Engineer: This site on a bacterial histidine phosphatase family protein mixes aromatic and aliphatic side chains with charged ones. A minibinder has to cover the greasy surface without stranding those charges away from water or a partner.

The target sequence is: MTDTNTQNRTWYFVRHGETDWNAEKRMQGQWESNLNENGKGHADVNGRWLATLPIEHIWASPQIRVRQTAEIISKHVPLAANPNFDDRLKEWSSGDWSGMLYADIAKERPDEWAKWVEDRYNYRPPNGENFVDLEVRADSFFKDASKVNAETVAVLAHGFIIRVMVSRLAGLSQADVLAVKQTNDTVIRVRQSDGETIIDHFVGGIGPHAGLPLGEQGAA

The starting binder is: SEAERDANDDDFIITALAAVPLIAKRRGLQDLDAAEVAGAFTGDDFAVIDRYLHRNVPSADRRRRHLRFLRRERDQYNHHGPHFHSAFSFN

Structure prediction before any mutation:
């Protein structure tokens, strides 16, 4: 007997708005920075668009930048005021790189940086995570989420964890995961129906654009 | 702008930060900063960068755009000299 629920479900994976550390190219991981003014705009645009959808349940990363995004969305989508927070939705942990500018990591830790660039899926920064670690916590989350009776759901989270979550639903290759290019106002939709899975996406509420966001359209 | 998109593309920045030191070592340019190394890029250096981009940027259109951006940065550096504030400046 399988524990897997194969019911029809539509998922909206919503990236948090831009933060100060996104803008300055500083590694965040599970450390915290605040939405900047652009980020508040991203959240508001997505909130207005999400308000047109019959969303029945919302899970969210507990990290501050996601909480700030959810608060802004809640002006348009009351359900977002009290989402189901789940630690498994936190961003990829960047370990010892946390809080460092990308350029400073590359300069001060060049062997670590080179190893990561050579295999971004499997390399773990010291005291950090790789994408396989994200798969483990994503699978754990989906097992519990399958018990929630809802047809249309949203997940408010982060760039790397969203890529992995979409991958686990759709059976994507590691190359596909690495190809995903999300702006801070990108929403990825995954529709599960009768054993089939369809991916499309929205940028700033504009879409649907077929397939994964690859940065070739809607990048702005 | 197209240049702003490339200068702010995390995958590109992450990849370039790995590739520049490798090129510097291959060419004996380790004493130069990243902008100086980028200004000295040859066709063979762009081939190394392209191989790194293939590993991390599967989209061919994005790779071509990133390589065009790099050529433009090199050309700007060589035209304006050491006063040019390159996107590859590392402090």
């Amino acid at each position: 007997m399988t524990d897997t629920n194969t019911q029809n479900r539509t998922w909206y994976f919503v990236r948090h708005g831009e933060t100060d550390w996104n803008a300055e190219k500083r590694m965040q991981g599970q450390w915290e920075s605040n939405l900047n003014e652009n980020g508040k705009g991203h959240a508001d645009v997505n909130g207005r668009w999400l308000a047109t959808l019959p969303i029945e349940h919302i899970w969210a990363s507990p990290q501050i930048r996601v909480r700030q995004t959810a608060e802004i969305i809640s002006k348009h989508v009351p359900l977002a005021a009290n989402p189901n927070f789940d630690d498994r939705l936190k961003e990829w942990s960047s370990g010892d790189w946390s809080g460092m500018l990308y350029a400073d990591i590359a300069k001060e830790r060049p062997d670590e940086w080179a190893k990561w660039v050579e295999d971004r899926y499997n390399y773990r920064p010291p005291n950090g995570e790789n994408f396989v670690d994200l798969e483990v916590r994503a699978d754990s989350f989906f097992k519990d989420a399958s018990k929630v009776n809802a047809e249309t759901v949203a997940v408010l989270a982060h760039g790397f964890i969203i890529r992995v979550m979409v991958s686990r639903l759709a059976g994507l290759s590691q190359a596909d995961v690495l190809a995903v290019k999300q702006t801070n106002d990108t929403v990825i939709r995954v529709r599960q129906s009768d054993g089939e899975t369809i991916i499309d996406h929205f940028v700033g509420g504009i879409g649907p654009h077929a397939g994964l966001p690859l940065g070739e359209q809607g990048a702005a | 702008s197209e240049a702003e998109r490339d200068a702010n593309d995390d995958d590109f920045i992450i990849t370039a930060l790995a590739a520049v030191p490798l090129i510097a070592k291959r060419r004996g340019l380790q004493d130069l900063d990243a902008a100086e190394v980028a200004g000295a890029f040859t066709g063979d250096d762009f081939a190394v960068i392209d191989r790194y981009l293939h590993r991390n940027v599967p989209s061919a259109d994005r790779r071509r755009r990133h390589l065009r951006f790099l050529r433009r940065e090199r050309d700007q550096y060589n035209h304006h000299g050491p006063h040019f504030h390159s996107a590859f400046s590392f402090n």

Analyst: Every structure and binding outcome here is predicted, not measured. At the start, binder helix 2 lays I14, L17 and A18 against a helical patch that includes target Y102, W113 and V117. Binder D9, D10 and D11 form salt bridges with target K181, K25 and R120, respectively.

Engineer: Does P21A, in binder helix 2, help or hurt?

Analyst: It helps predicted binding greatly, and this mutant becomes the running best. Proline has no stable target contact, while alanine grazes target A106 and P110. The pose shifts: binder D11 adds salt bridges to target R163 and K181, and binder D31 gains a backbone hydrogen bond to target K107. Binder N8 and I13 lose contacts with target K25, and binder I14 with target Y102. Alanine restores the backbone NH that proline lacks, so a more regular helix may seat better.

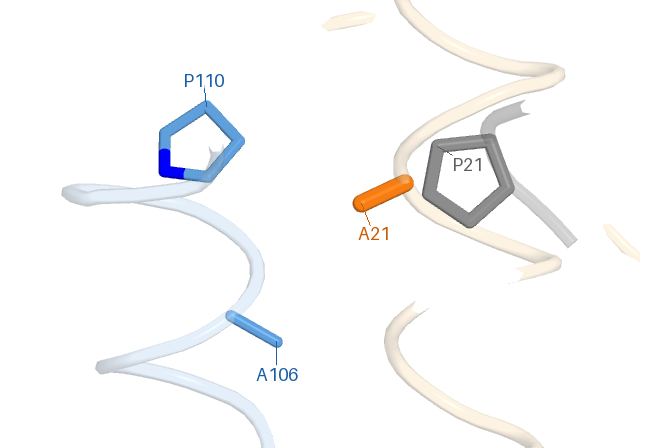
P21A is shown with target A106 and P110, with the old side chain gray, the new one orange and target residues blue. Throughout, dashed lines are the polar contacts of just the one model drawn; the text goes by what most predictions agree on, which may be fewer bonds.

Engineer: Describe the change in predicted affinity from L17M, in the same helix.

Analyst: Predicted affinity falls sharply. Leucine rests against target Y102, A103 and W113, and methionine loses the W113 contact. The branched leucine probably fills this space better than a flexible, unbranched chain.

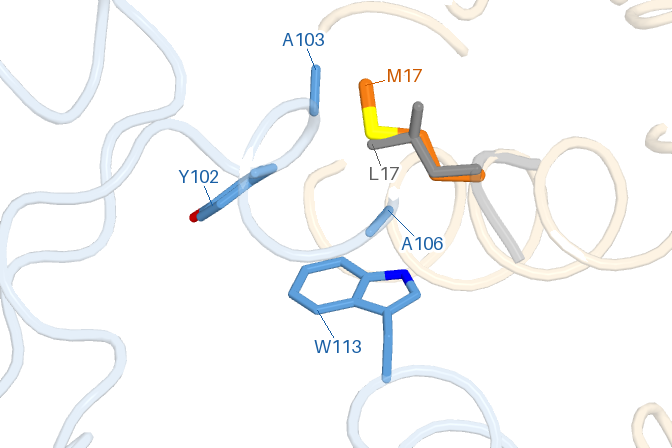
L17M is shown with target Y102, A103, A106 and W113.

Engineer: How would L17W change the binder's engagement with the target?

Analyst: It greatly weakens predicted engagement, so leucine stays. The mutant has no reliable pose from which to read contacts. An indole may simply be too bulky for the space leucine occupies.

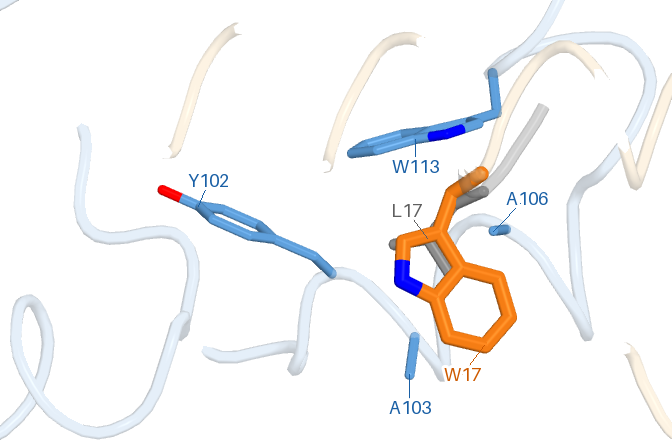
L17W is shown with target Y102, A103, A106 and W113.

Engineer: Tell me whether Y52L, in binder helix 4, improves affinity.

Analyst: No, predicted affinity drops. Both side chains only brush target V117, so the local contacts don't explain it. Elsewhere there are gains, such as binder I14 meeting target Y102, but binder L17 loses target W113 and binder D31 loses its bond to target K107. Those losses may weigh more.

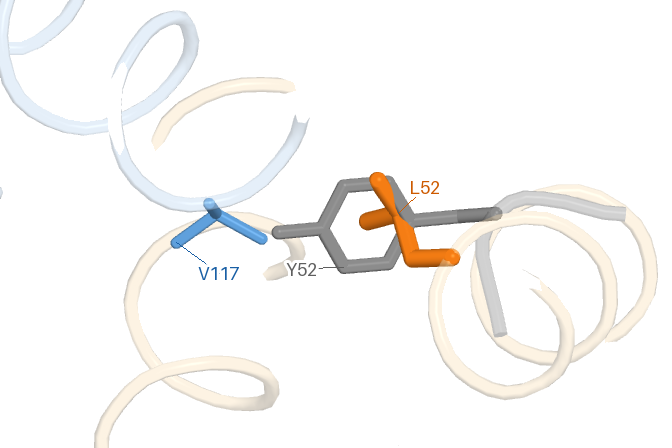
Y52L is shown with target V117, with the old binder laid onto the new pose.

Engineer: Does the I13E mutant, in helix 2, outperform the running best?

Analyst: No, it is predicted to underperform badly. Isoleucine lightly touches target Y102, whereas glutamate lies against target K25 without forming a salt bridge. A carboxylate partly stripped of water and left unpaired is a plausible cost.

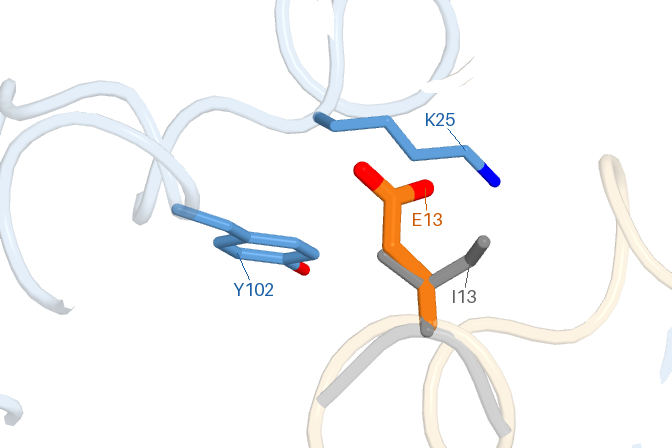
I13E is shown with target K25 and Y102.

Engineer: What does D10Q, early in helix 2, do to affinity?

Analyst: Nothing meaningful; predicted affinity holds steady, and aspartate stays. Glutamine gives up the salt bridge to target K25 but keeps the hydrogen bond and packing with target Y102. Binder I13 also settles against target K25, which may compensate.

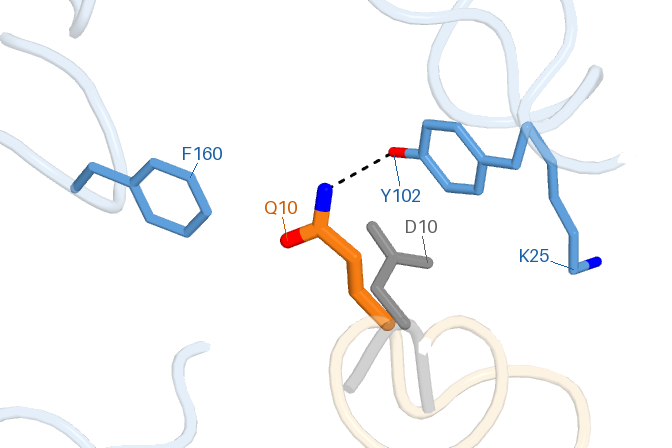
D10Q is shown with target K25, Y102 and F160.

Engineer: Does R55K, in helix 4, help or hurt?

Analyst: It helps predicted binding and joins P21A in the running best. Arginine has no lasting target contact, while lysine just reaches target E118, and binder I14 regains its packing with target Y102. The shorter cation may sit more comfortably near that glutamate, though so light a contact is thin evidence.

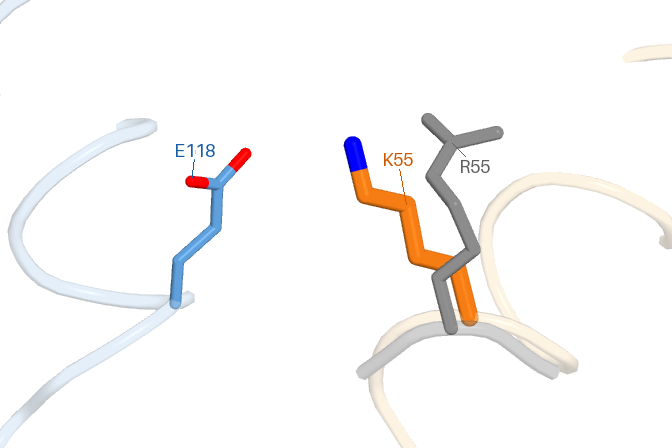
R55K is shown with target E118.

Engineer: Describe the change in predicted affinity from K25H, at the binder's own K25 in helix 2.

Analyst: Predicted affinity falls. Lysine forms a salt bridge with target D111, while histidine finds no steady partner, and binder I14 slips off target Y102. Being shorter and mostly neutral, histidine probably cannot replace that ion pair.

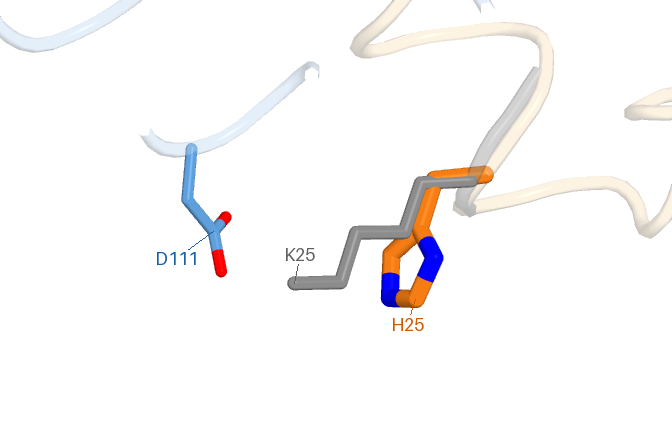
Binder K25H is shown with target D111.

Engineer: How would I14K, in helix 2, change engagement?

Analyst: It weakens predicted engagement severely. Like isoleucine, lysine lies against target Y102, W113 and W116 and keeps the backbone hydrogen bond to W113, although binder L17 loses its contact with that tryptophan. The likely penalty is burying a charge among aromatic rings. Touching the same residues need not mean suiting them.

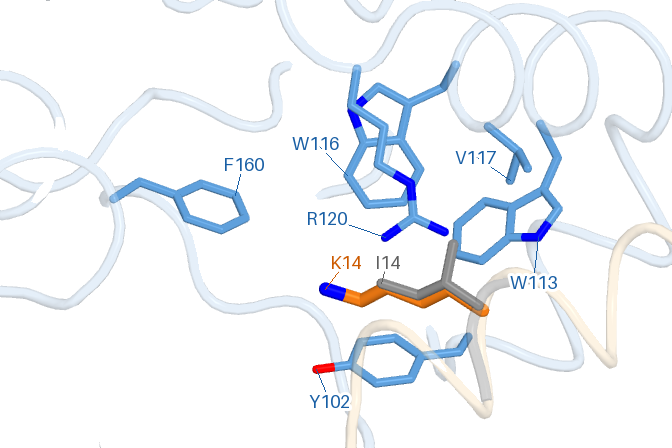
I14K is shown with target Y102, W113, W116, V117, R120 and F160.

Engineer: Tell me whether R65L, in helix 5, improves affinity.

Analyst: No, predicted affinity drops steeply. Arginine only skims target Q217, leucine makes no consistent contact, and binder Y52 gains packing with target V117. These small changes don't account for so large a loss.

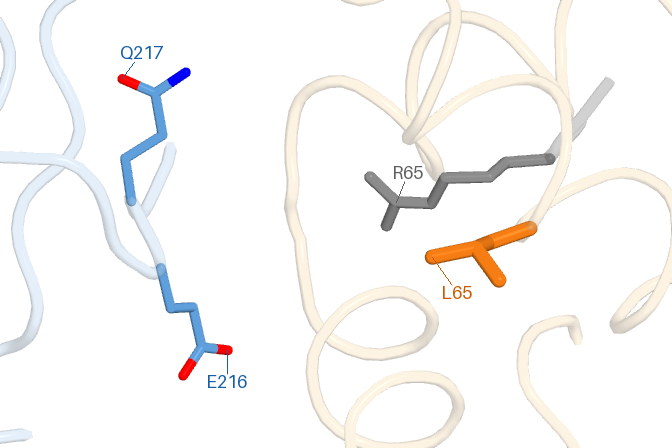
R65L is shown with target E216 and Q217.

Engineer: Does the R62Y mutant, also in helix 5, outperform the running best?

Analyst: No, they are predicted to perform alike, so arginine stays. Tyrosine replaces a positive charge near target K181 with a hydrogen bond to it and still leans on target Q217, while binder D10 gains packing with target K25. The exchange looks favorable, but water may already screen the repulsion.

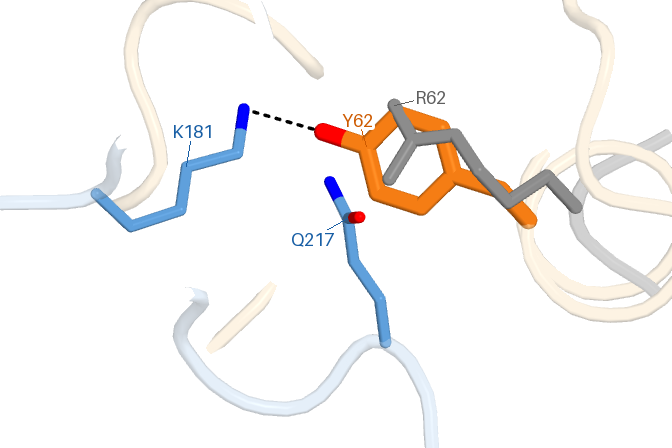
R62Y is shown with target K181 and Q217.

Engineer: What does the loop substitution Q30K do to affinity?

Analyst: It lowers predicted affinity. Glutamine grazes target K107, while lysine makes no stable contact, and neighboring binder D31 loses its backbone hydrogen bond to K107. Binder D10 gains packing with target K25, but repulsion between the new lysine and target K107 may push the loop away.

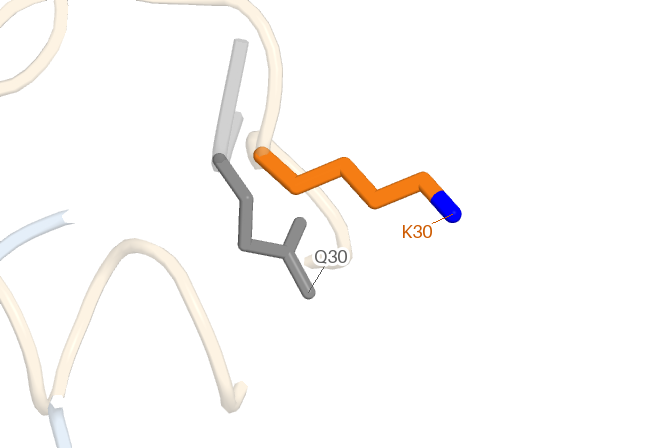
Q30K is shown with no target residue close enough to be drawn.

Engineer: Does N56V, in helix 4, help or hurt?

Analyst: It helps predicted binding and is carried forward with P21A and R55K. Asparagine only brushes target E118 in the running best, whereas valine nestles against target V117 and E118. A compact nonpolar side chain probably covers their hydrocarbon surface more cheaply than an amide that must shed water.

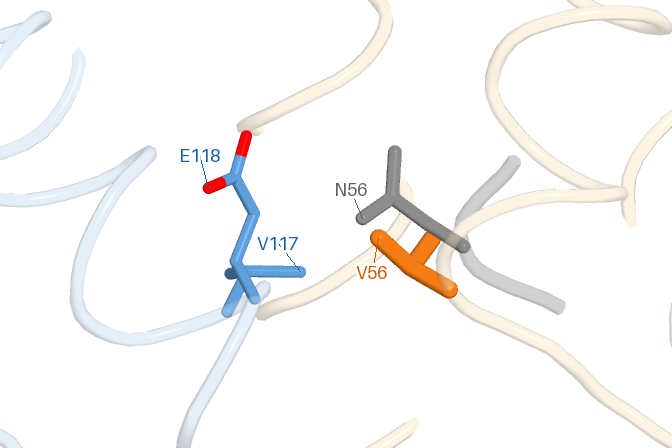
N56V is shown with target V117 and E118.

Engineer: Describe the change in predicted affinity from F90Y, in the binder's C-terminal loop.

Analyst: Predicted affinity holds steady, and phenylalanine stays. It rests on target A23 and E24, while tyrosine rests on target E24 and K25. This surface seems to accept either ring, with no net benefit from the hydroxyl.

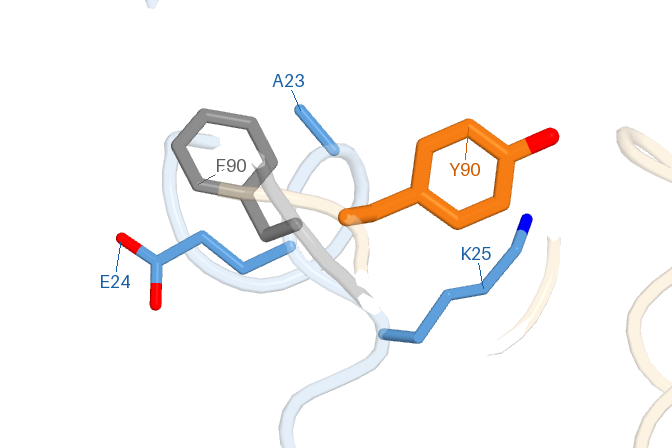
F90Y is shown with target A23, E24 and K25.

Engineer: How would A18I, in helix 2, change engagement?

Analyst: It greatly weakens predicted engagement. Alanine sits against target V117, and isoleucine also reaches target W113 and A114, while binder R5 gains packing with target E216. The added contact may really be crowding, with a beta-branched side chain wedged where the helices approach closely.

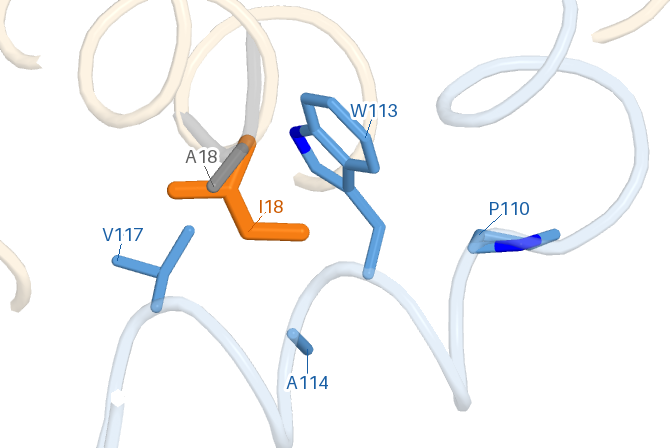
A18I is shown with target P110, W113, A114 and V117.

Engineer: What does R5A, in helix 1, do to affinity?

Analyst: Nothing meaningful; predicted affinity is steady, and the substitution is not kept. Arginine's salt bridge with target E216 gives way to a faint touch from alanine. That pair may be worth little because water competes for both charges.

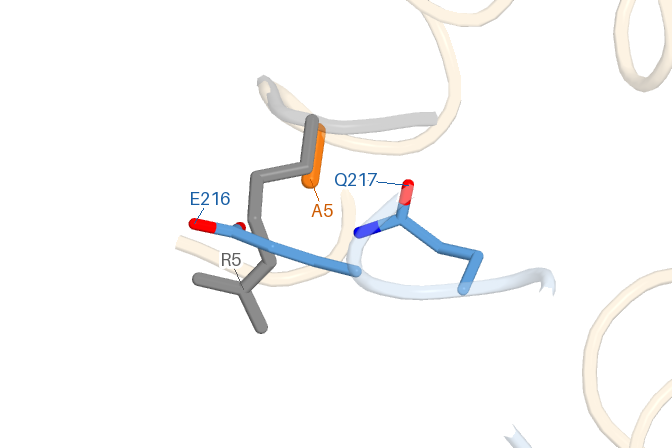
R5A is shown with target E216 and Q217.

Engineer: Which mutant ranks highest overall?

Analyst: The one combining P21A, R55K and N56V. It is predicted to bind far better than the start, and its interface is modelled with confidence.

Its sequence is: SEAERDANDDDFIITALAAVALIAKRRGLQDLDAAEVAGAFTGDDFAVIDRYLHKVVPSADRRRRHLRFLRRERDQYNHHGPHFHSAFSFN

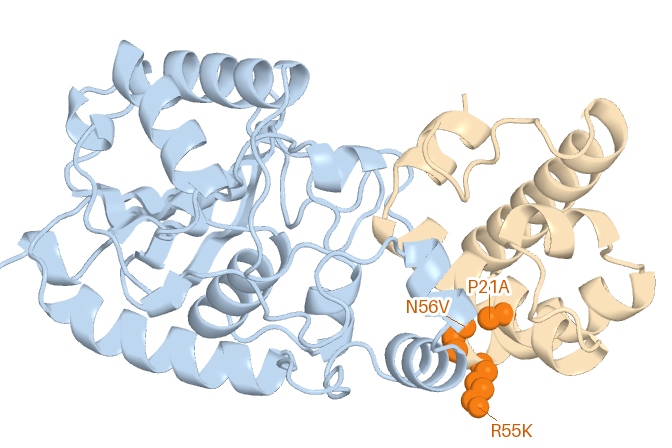
The whole final complex is shown with the target pale blue, the binder pale orange and side chains that differ from the start as orange spheres.

Engineer: What does this target want from a binder?

Analyst: The predictions favor a closely fitted nonpolar face on binder helix 2. That means isoleucine at 14 against target Y102, W113 and W116, leucine at 17 against target Y102, A103 and W113, and a small alanine at 18 against target V117. Alanine is preferred to proline at binder position 21. On helix 4, they favor valine at 56 against target V117 and E118, and lysine at 55, which forms a salt bridge with target E118 in the final model.

Around that core, binder D9 pairs with target K181, and binder D11 with target R120, R163 and K181, though neither position is varied. The predictions favor keeping binder K25 opposite target D111, along with the loop that bonds to target K107. They also favor binder Y52 and R65, for reasons the contacts leave unclear. Binder positions 5, 10, 62 and 90 tolerate the substitutions tried, so not every salt bridge appears essential.

They disfavor glutamate at binder position 13, lysine at 14 or 30, methionine or tryptophan at 17, and isoleucine's extra bulk at 18. At this site, matching shape and polarity appears to matter more than adding contacts.